# Substitutions in a minibinder against a Bacillota ferredoxin domain

The target was a (2Fe-2S) ferredoxin domain-containing protein from a Bacillota bacterium, possibly a single domain of it. Its site spanned helices, strands and loops, mixing hydrophobic and charged side chains. The binder was a three-helix protein of 66 residues. All structures and binding outcomes here were computed, and none was measured.

Target sequence: MMMTVAQLNSIRDRVRKELLIREPHNRLVVGVGTVGIAAGAREIMAAAMEVVNTLGLDMVVVGEDLSVPAEQMPVVRFIGADGEEITFTSVTASKIREIVKDLADKVGTAENA

Starting binder: SFIEREMIRLNRKLRAAIKSLSLEQFEDVLEEFEELEEKASGLNRLKILGYIDFIADMIEEVLKRQ

This is the structural model for those sequences.
């Protein structure tokens, strides 16, 4: 399938609207601006999503352009459903897996009562 | 669950696409996530939407480099 920029924008608009109208939920935000990408943020995001899904965590991984100093990237920010924020800087592939596992205690699993 | 196992499988395909920066691989995995979204509900659907958004960003990035 060949994708155009217009088709990509339509997809992203739909997804962003659906994510915005959802009830508050736990989010793990990965900084995917140009500097974050250069620092490896895309691999960090894919690894985070994998661990979250493997453990069945009640948390959604999303990408945003986070405004932080370049020396702090890759940056990852946890935003809890209760509004708690925790920022992690200089995140590596091994560090992101540990961060997600540590957050498991805070978020729980989607299948637990 | 089927949805959760498929998300893991597709995540691995996505990681391969990231390493290759292949437009075709991103488009293939995007299509598979969109098909999976139609079958998913609740939290799993939100997670799939996150994947779709990420892949759309990757496709745009690859197109800019061409």
């Amino acid at each position: 399938m060949m994708m155009t920029v217009a088709q990509l924008n339509s997809i992203r608009d739909r997804v962003r609207k659906e994510l915005l109208i959802r009830e508050p939920h736990n989010r793990l935000v990965v900084g995917v601006g140009t500097v974050g990408i250069a620092a490896g943020a895309r691999e960090i995001m894919a690894a985070a999503m994998e661990v979250v899904n493997t453990l069945g965590l009640d948390m959604v991984v999303v990408g945003e352009d986070l405004s932080v100093p370049a020396e702090q990237m890759p940056v990852v920010r946890f935003i809890g459903a209760d509004g708690e924020e925790i920022t992690f800087t200089s995140v590596t592939a091994s560090k992101i897996r540990e961060i997600v596992k540590d957050l498991a205690d805070k978020v729980g699993t989607a299948e637990n009562a | 669950s089927f949805i959760e196992r498929e998300m893991i499988r597709l995540n691995r395909k996505l990681r391969a696409a990231i390493k290759s920066l292949s437009l075709e691989q991103f488009e293939d995995v995007l299509e598979e996530f969109e098909e999976l979204e139609e079958k998913a509900s609740g939290l799993n659907r939100l997670k799939i939407l996150g994947y779709i958004d990420f892949i759309a960003d990757m496709i745009e990035e690859v197109l800019k480099r061409q």

Each variant carried binder substitutions made in the current lead, initially the starting binder, and was compared with that lead.

## L30->F and F54->R

Per the model, L30->F with F54->R probably impaired recognition of the target. F30, in helix 2, kept target M3 and added I11. In helix 3, F54 had rested against target R42, M45 and M49; arginine retained only M45 of these, reached G63 and approached the like-charged R16. That repulsion may have hurt, though neither substitution was tested alone.

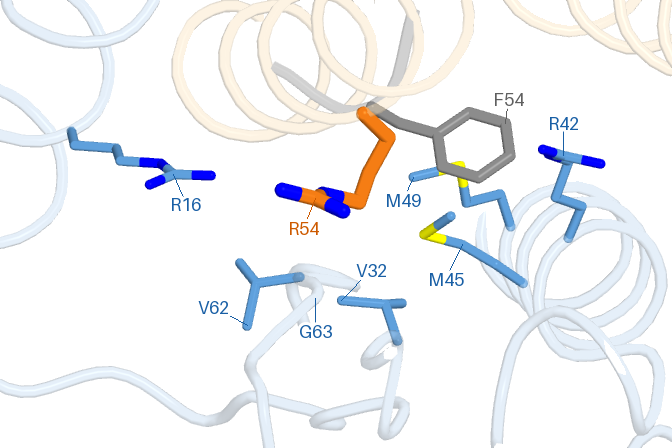
F54->R near target R16, M45 and M49, with the old side chain gray, the new one orange and target residues blue. Each close-up shows one of several predicted models, with close polar atoms joined by dashes; a bond that most other predictions lack is treated as absent in the text.

## E27->R

I'd call E27->R neutral for predicted binding, and the lead stayed. In helix 2, glutamate had touched target M2 and M3 and hydrogen-bonded to the M3 backbone. Arginine met only M1, suggesting that this terminal contact was adaptable.

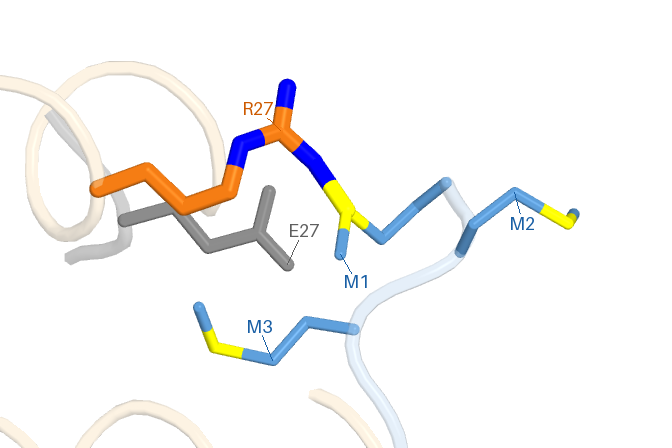
E27->R beside target M1, M2 and M3.

## E37->Y and L43->D

E37->Y with L43->D was predicted to reduce affinity. Helix 2 lost E37's salt bridge to target R14, and binder R45 lost its bridge to target E18. In helix 3, L43 had lain against target D58 and A110; aspartate set one negative charge beside another, a plausible cost. The pair was dropped.

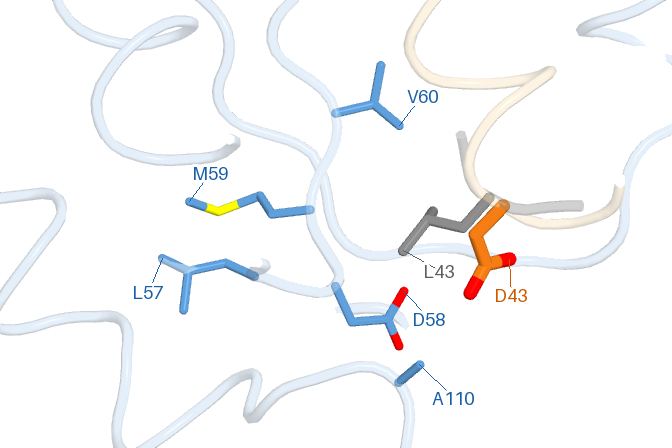
L43->D near target D58 and A110.

## I8->L and A56->M

In the model, I8->L with A56->M probably left recognition intact, so the lead was unchanged. In helix 1, L8 only grazed target N53, which isoleucine had contacted. In helix 3, M56 exchanged alanine's contact with target R12 for the hydrophobic L8 and I11, without evident net benefit.

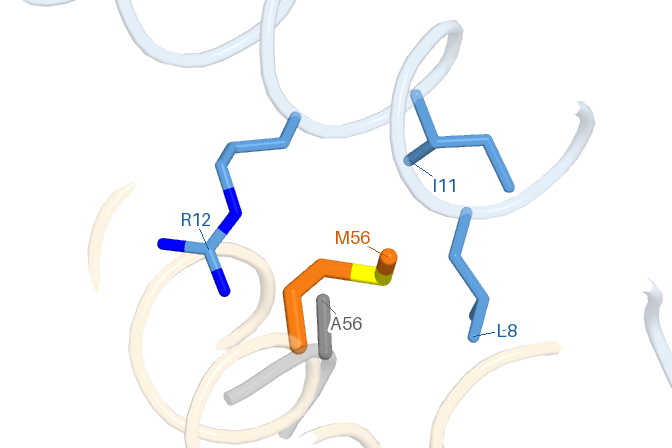
A56->M near target L8, I11 and R12.

## E37->K and L43->M

I'd call E37->K with L43->M a winner for predicted binding, and it became the current lead. K37 made no stable contact, giving up both the bridge to target R14 and an unfavorable approach to E18. M43 kept target D58 and A110 and added M59, while binder L46 gained target H25 and V60. Flexible methionine may have fitted this loop better, but the credit could not be divided.

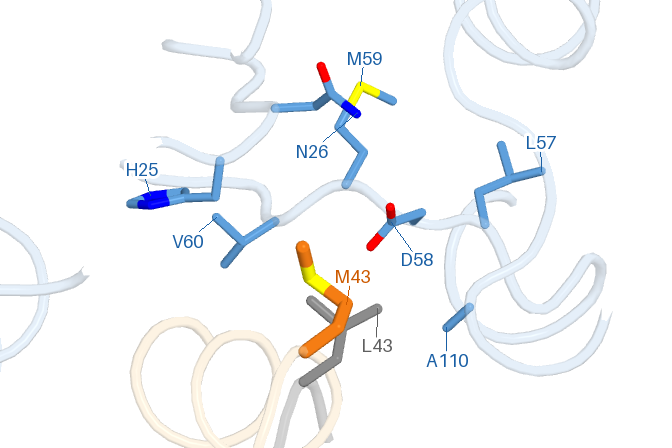
L43->M among target D58, M59, V60 and A110.

## Y51->R

Y51->R was predicted to lower affinity relative to the current lead and was discarded. Both side chains at this helix 3 position touched target M49. A positive charge perhaps suited that nonpolar neighbor less well than a ring did.

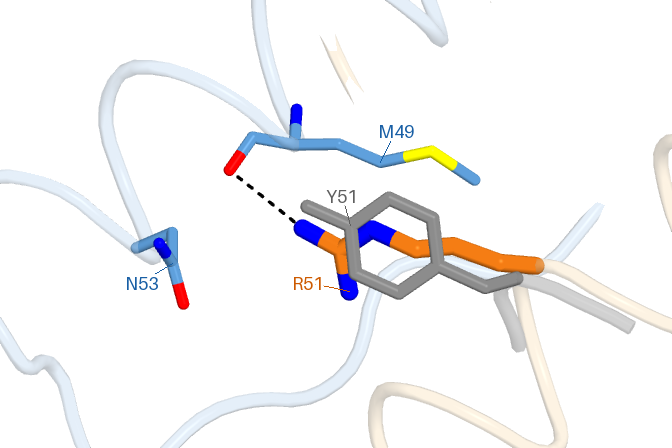
Y51->R beside target M49 and N53.

## M7->R and R15->H

Per the model, M7->R with R15->H probably weakened recognition, so neither helix 1 substitution was kept. R7 replaced methionine's packing against target N53 with a hydrogen bond. H15, shorter than arginine and mostly uncharged, still touched target E50 but lost the salt bridge, which may have outweighed the new bond.

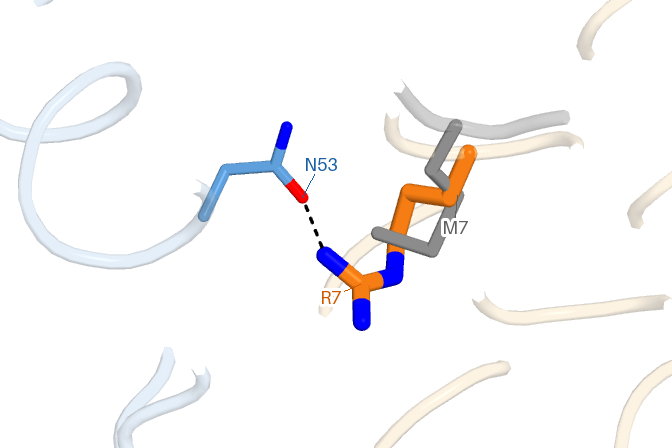
M7->R beside target N53.

## L46->V and D57->W

I'd call L46->V with D57->W a loser for predicted binding, and the lead stood. In helix 3, the shorter V46 kept target R22, H25 and V60 but no longer reached L19. W57 touched target R12 and I37, sacrificing aspartate's bridge to R12, although binder D53 formed one instead. Either substitution could have been responsible.

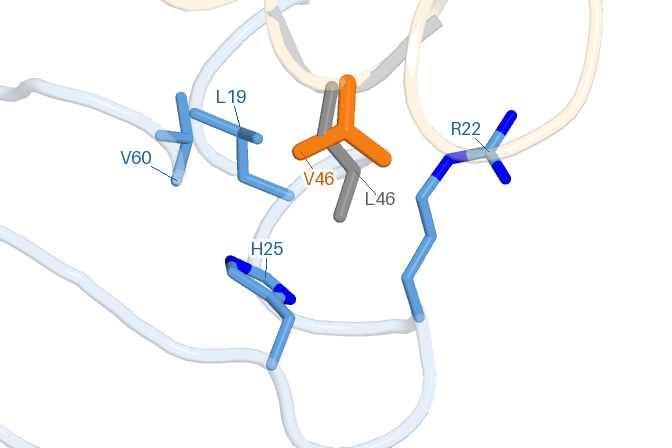
L46->V among target L19, R22, H25 and V60.

## L63->M

L63->M was predicted to enhance affinity and joined the current lead. Near the end of helix 3, leucine had only brushed target M2, M3 and L8. Methionine settled against target T4, perhaps because its unbranched chain reached the surface more easily.

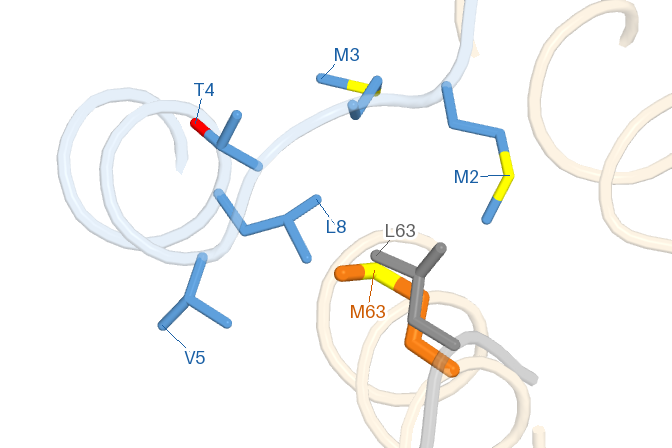
L63->M near target M2, M3, T4 and L8.

## N11->D

According to the model, N11->D probably improved recognition, and it was carried forward. In helix 1, asparagine had rested against target E50, so aspartate brought like charges together. Binder E61 gained a contact with target R42, but the local contacts did not explain the improvement.

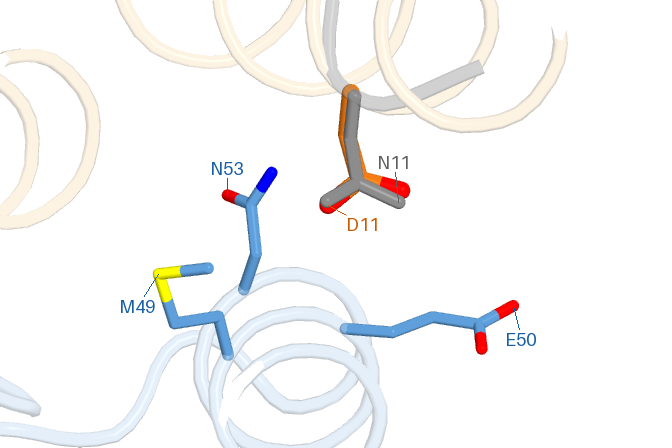
N11->D near target M49, E50 and N53.

## L30->F and F54->V

I'd call L30->F with F54->V a heavy loser for predicted binding, and it was set aside. F30 again added target I11 to M3. V54 kept target M45 and M49 but lost R42, while binder L46 lost target V60 and Y51 lost its hydrogen bond to target N53. Valine may have underfilled the site, though F30, present in both variants that lacked a ring at 54, remained a suspect.

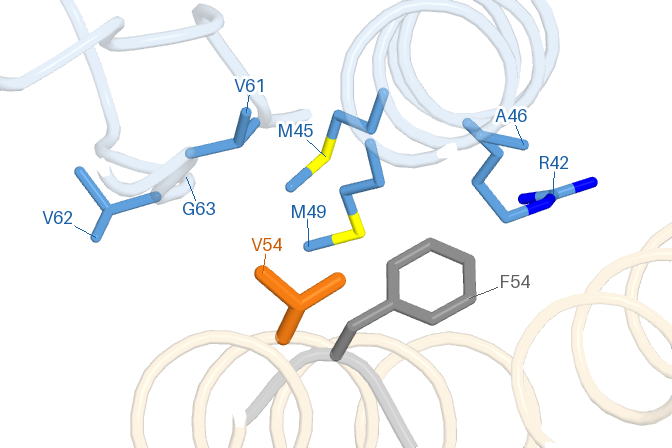
F54->V near target R42, M45 and M49.

## G50->D and A56->E

G50->D with A56->E was predicted to reduce affinity sharply, leaving the lead in place. The variant could not be positioned reliably, so its contacts were unknown. In helix 3, G50 had skimmed target M45, M49 and V61, and A56 had touched R12. An acid probably fitted poorly in glycine's hydrophobic surroundings, but its effect was not isolated.

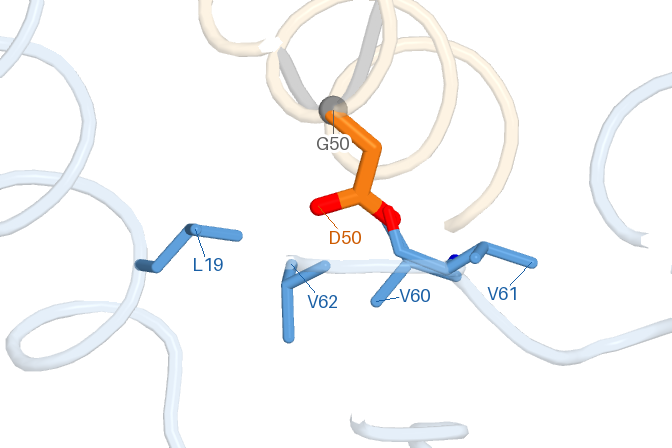
G50->D, overlaid on the earlier design's pose, near target L19, V60, V61 and V62.

## Y51->L and E60->D

Per the model, Y51->L with E60->D probably preserved recognition, and the lead stayed. L51 still touched target M49 but lacked tyrosine's hydrogen bonds to N53 and the M49 backbone. The shorter D60, also in helix 3, lost the bridge to target R12. These polar links seemed dispensable, and nonpolar contact may have mattered more at 51.

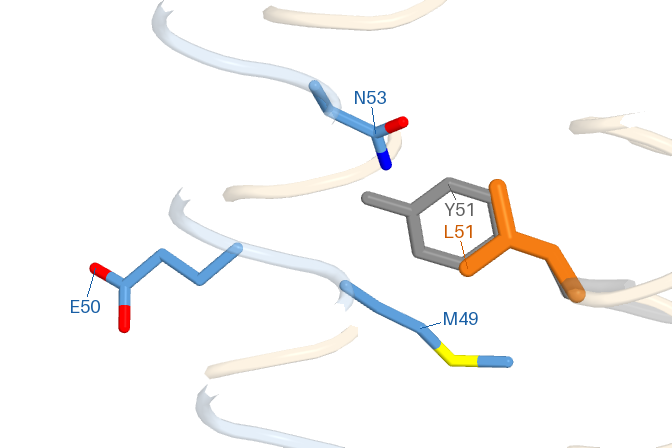
Y51->L near target M49, E50 and N53.

## I8->V

I'd call I8->V neutral for predicted binding, and it was not adopted. Both side chains made only glancing contact with target N53, consistent with a peripheral position that had also accepted leucine.

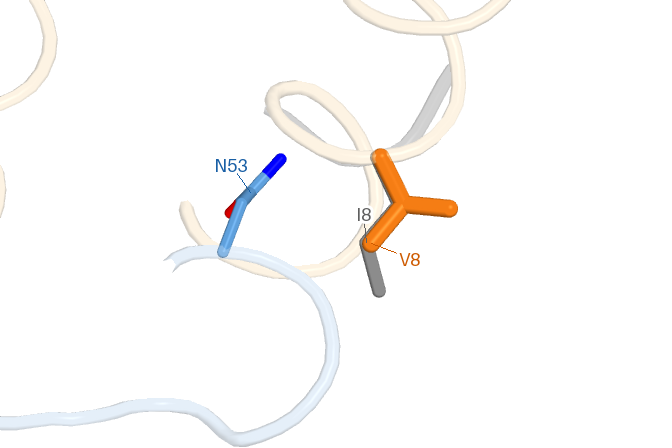
I8->V beside target N53.

## I52->R

I52->R was predicted to weaken affinity greatly and was dropped. Isoleucine in helix 3 had lain against target V15, whereas the variant yielded no trustworthy arrangement. A long cation probably suited neither that hydrophobic contact nor the nearby target R14.

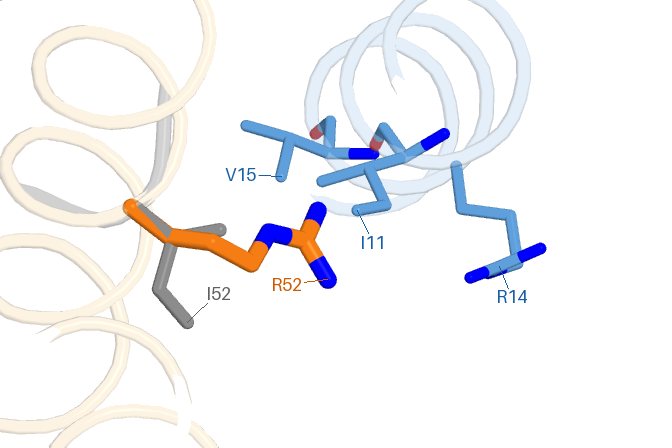
I52->R, overlaid on the earlier design's pose, near target I11, R14 and V15.

## F54->W

In the model, F54->W probably left recognition intact, and phenylalanine was retained. Tryptophan kept target R42, M45 and M49, added A46 and hydrogen-bonded to the R42 backbone. The site apparently had room for a larger ring but did not reward it.

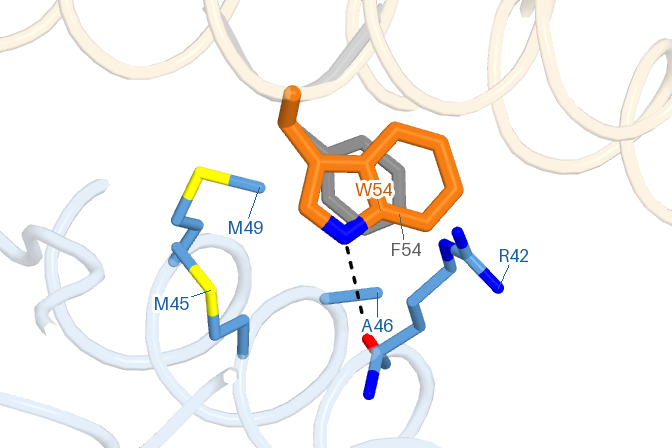
F54->W among target R42, M45, A46 and M49.

## The final design and the target's preferences

The best design carried N11->D, E37->K, L43->M and L63->M. It had a confidently modelled interface and was predicted to bind far better than the starting binder.

Final binder: SFIEREMIRLDRKLRAAIKSLSLEQFEDVLEEFEELKEKASGMNRLKILGYIDFIADMIEEVMKRQ

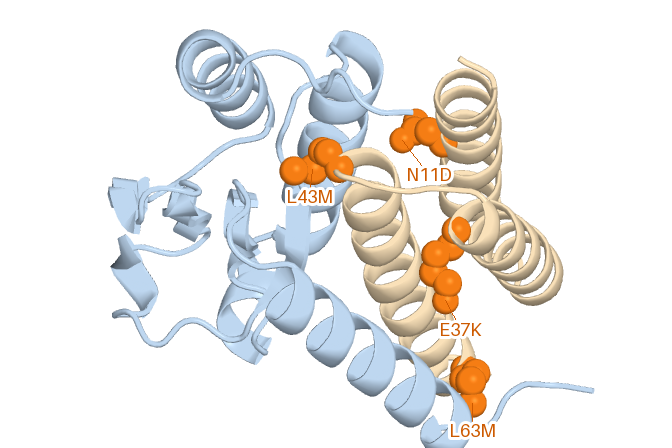
The final complex, with the target pale blue, the binder pale orange and side chains differing from the start as orange spheres.

The predictions favored an interface carried mainly by helix 3: an aromatic at binder 54 against target M45 and M49, isoleucine at 52 against V15, leucine at 46 reaching L19, and tyrosine or leucine at 51. Methionine was favored at 63 and, together with K37, at 43. Around these, binder D53, D57 and E61 paired with target R16, R12 and R42, and binder R15 and R45 with target E50 and E18. Aspartate was preferred at 11 despite the neighboring acid, while positions 8 and 27 were tolerant.

The predictions argued against arginine at 51 or 52. More tentatively, since these came in pairs, they disfavored acids at 43 or 50, shortening L46, losing the R15 salt bridge and removing the ring at 54.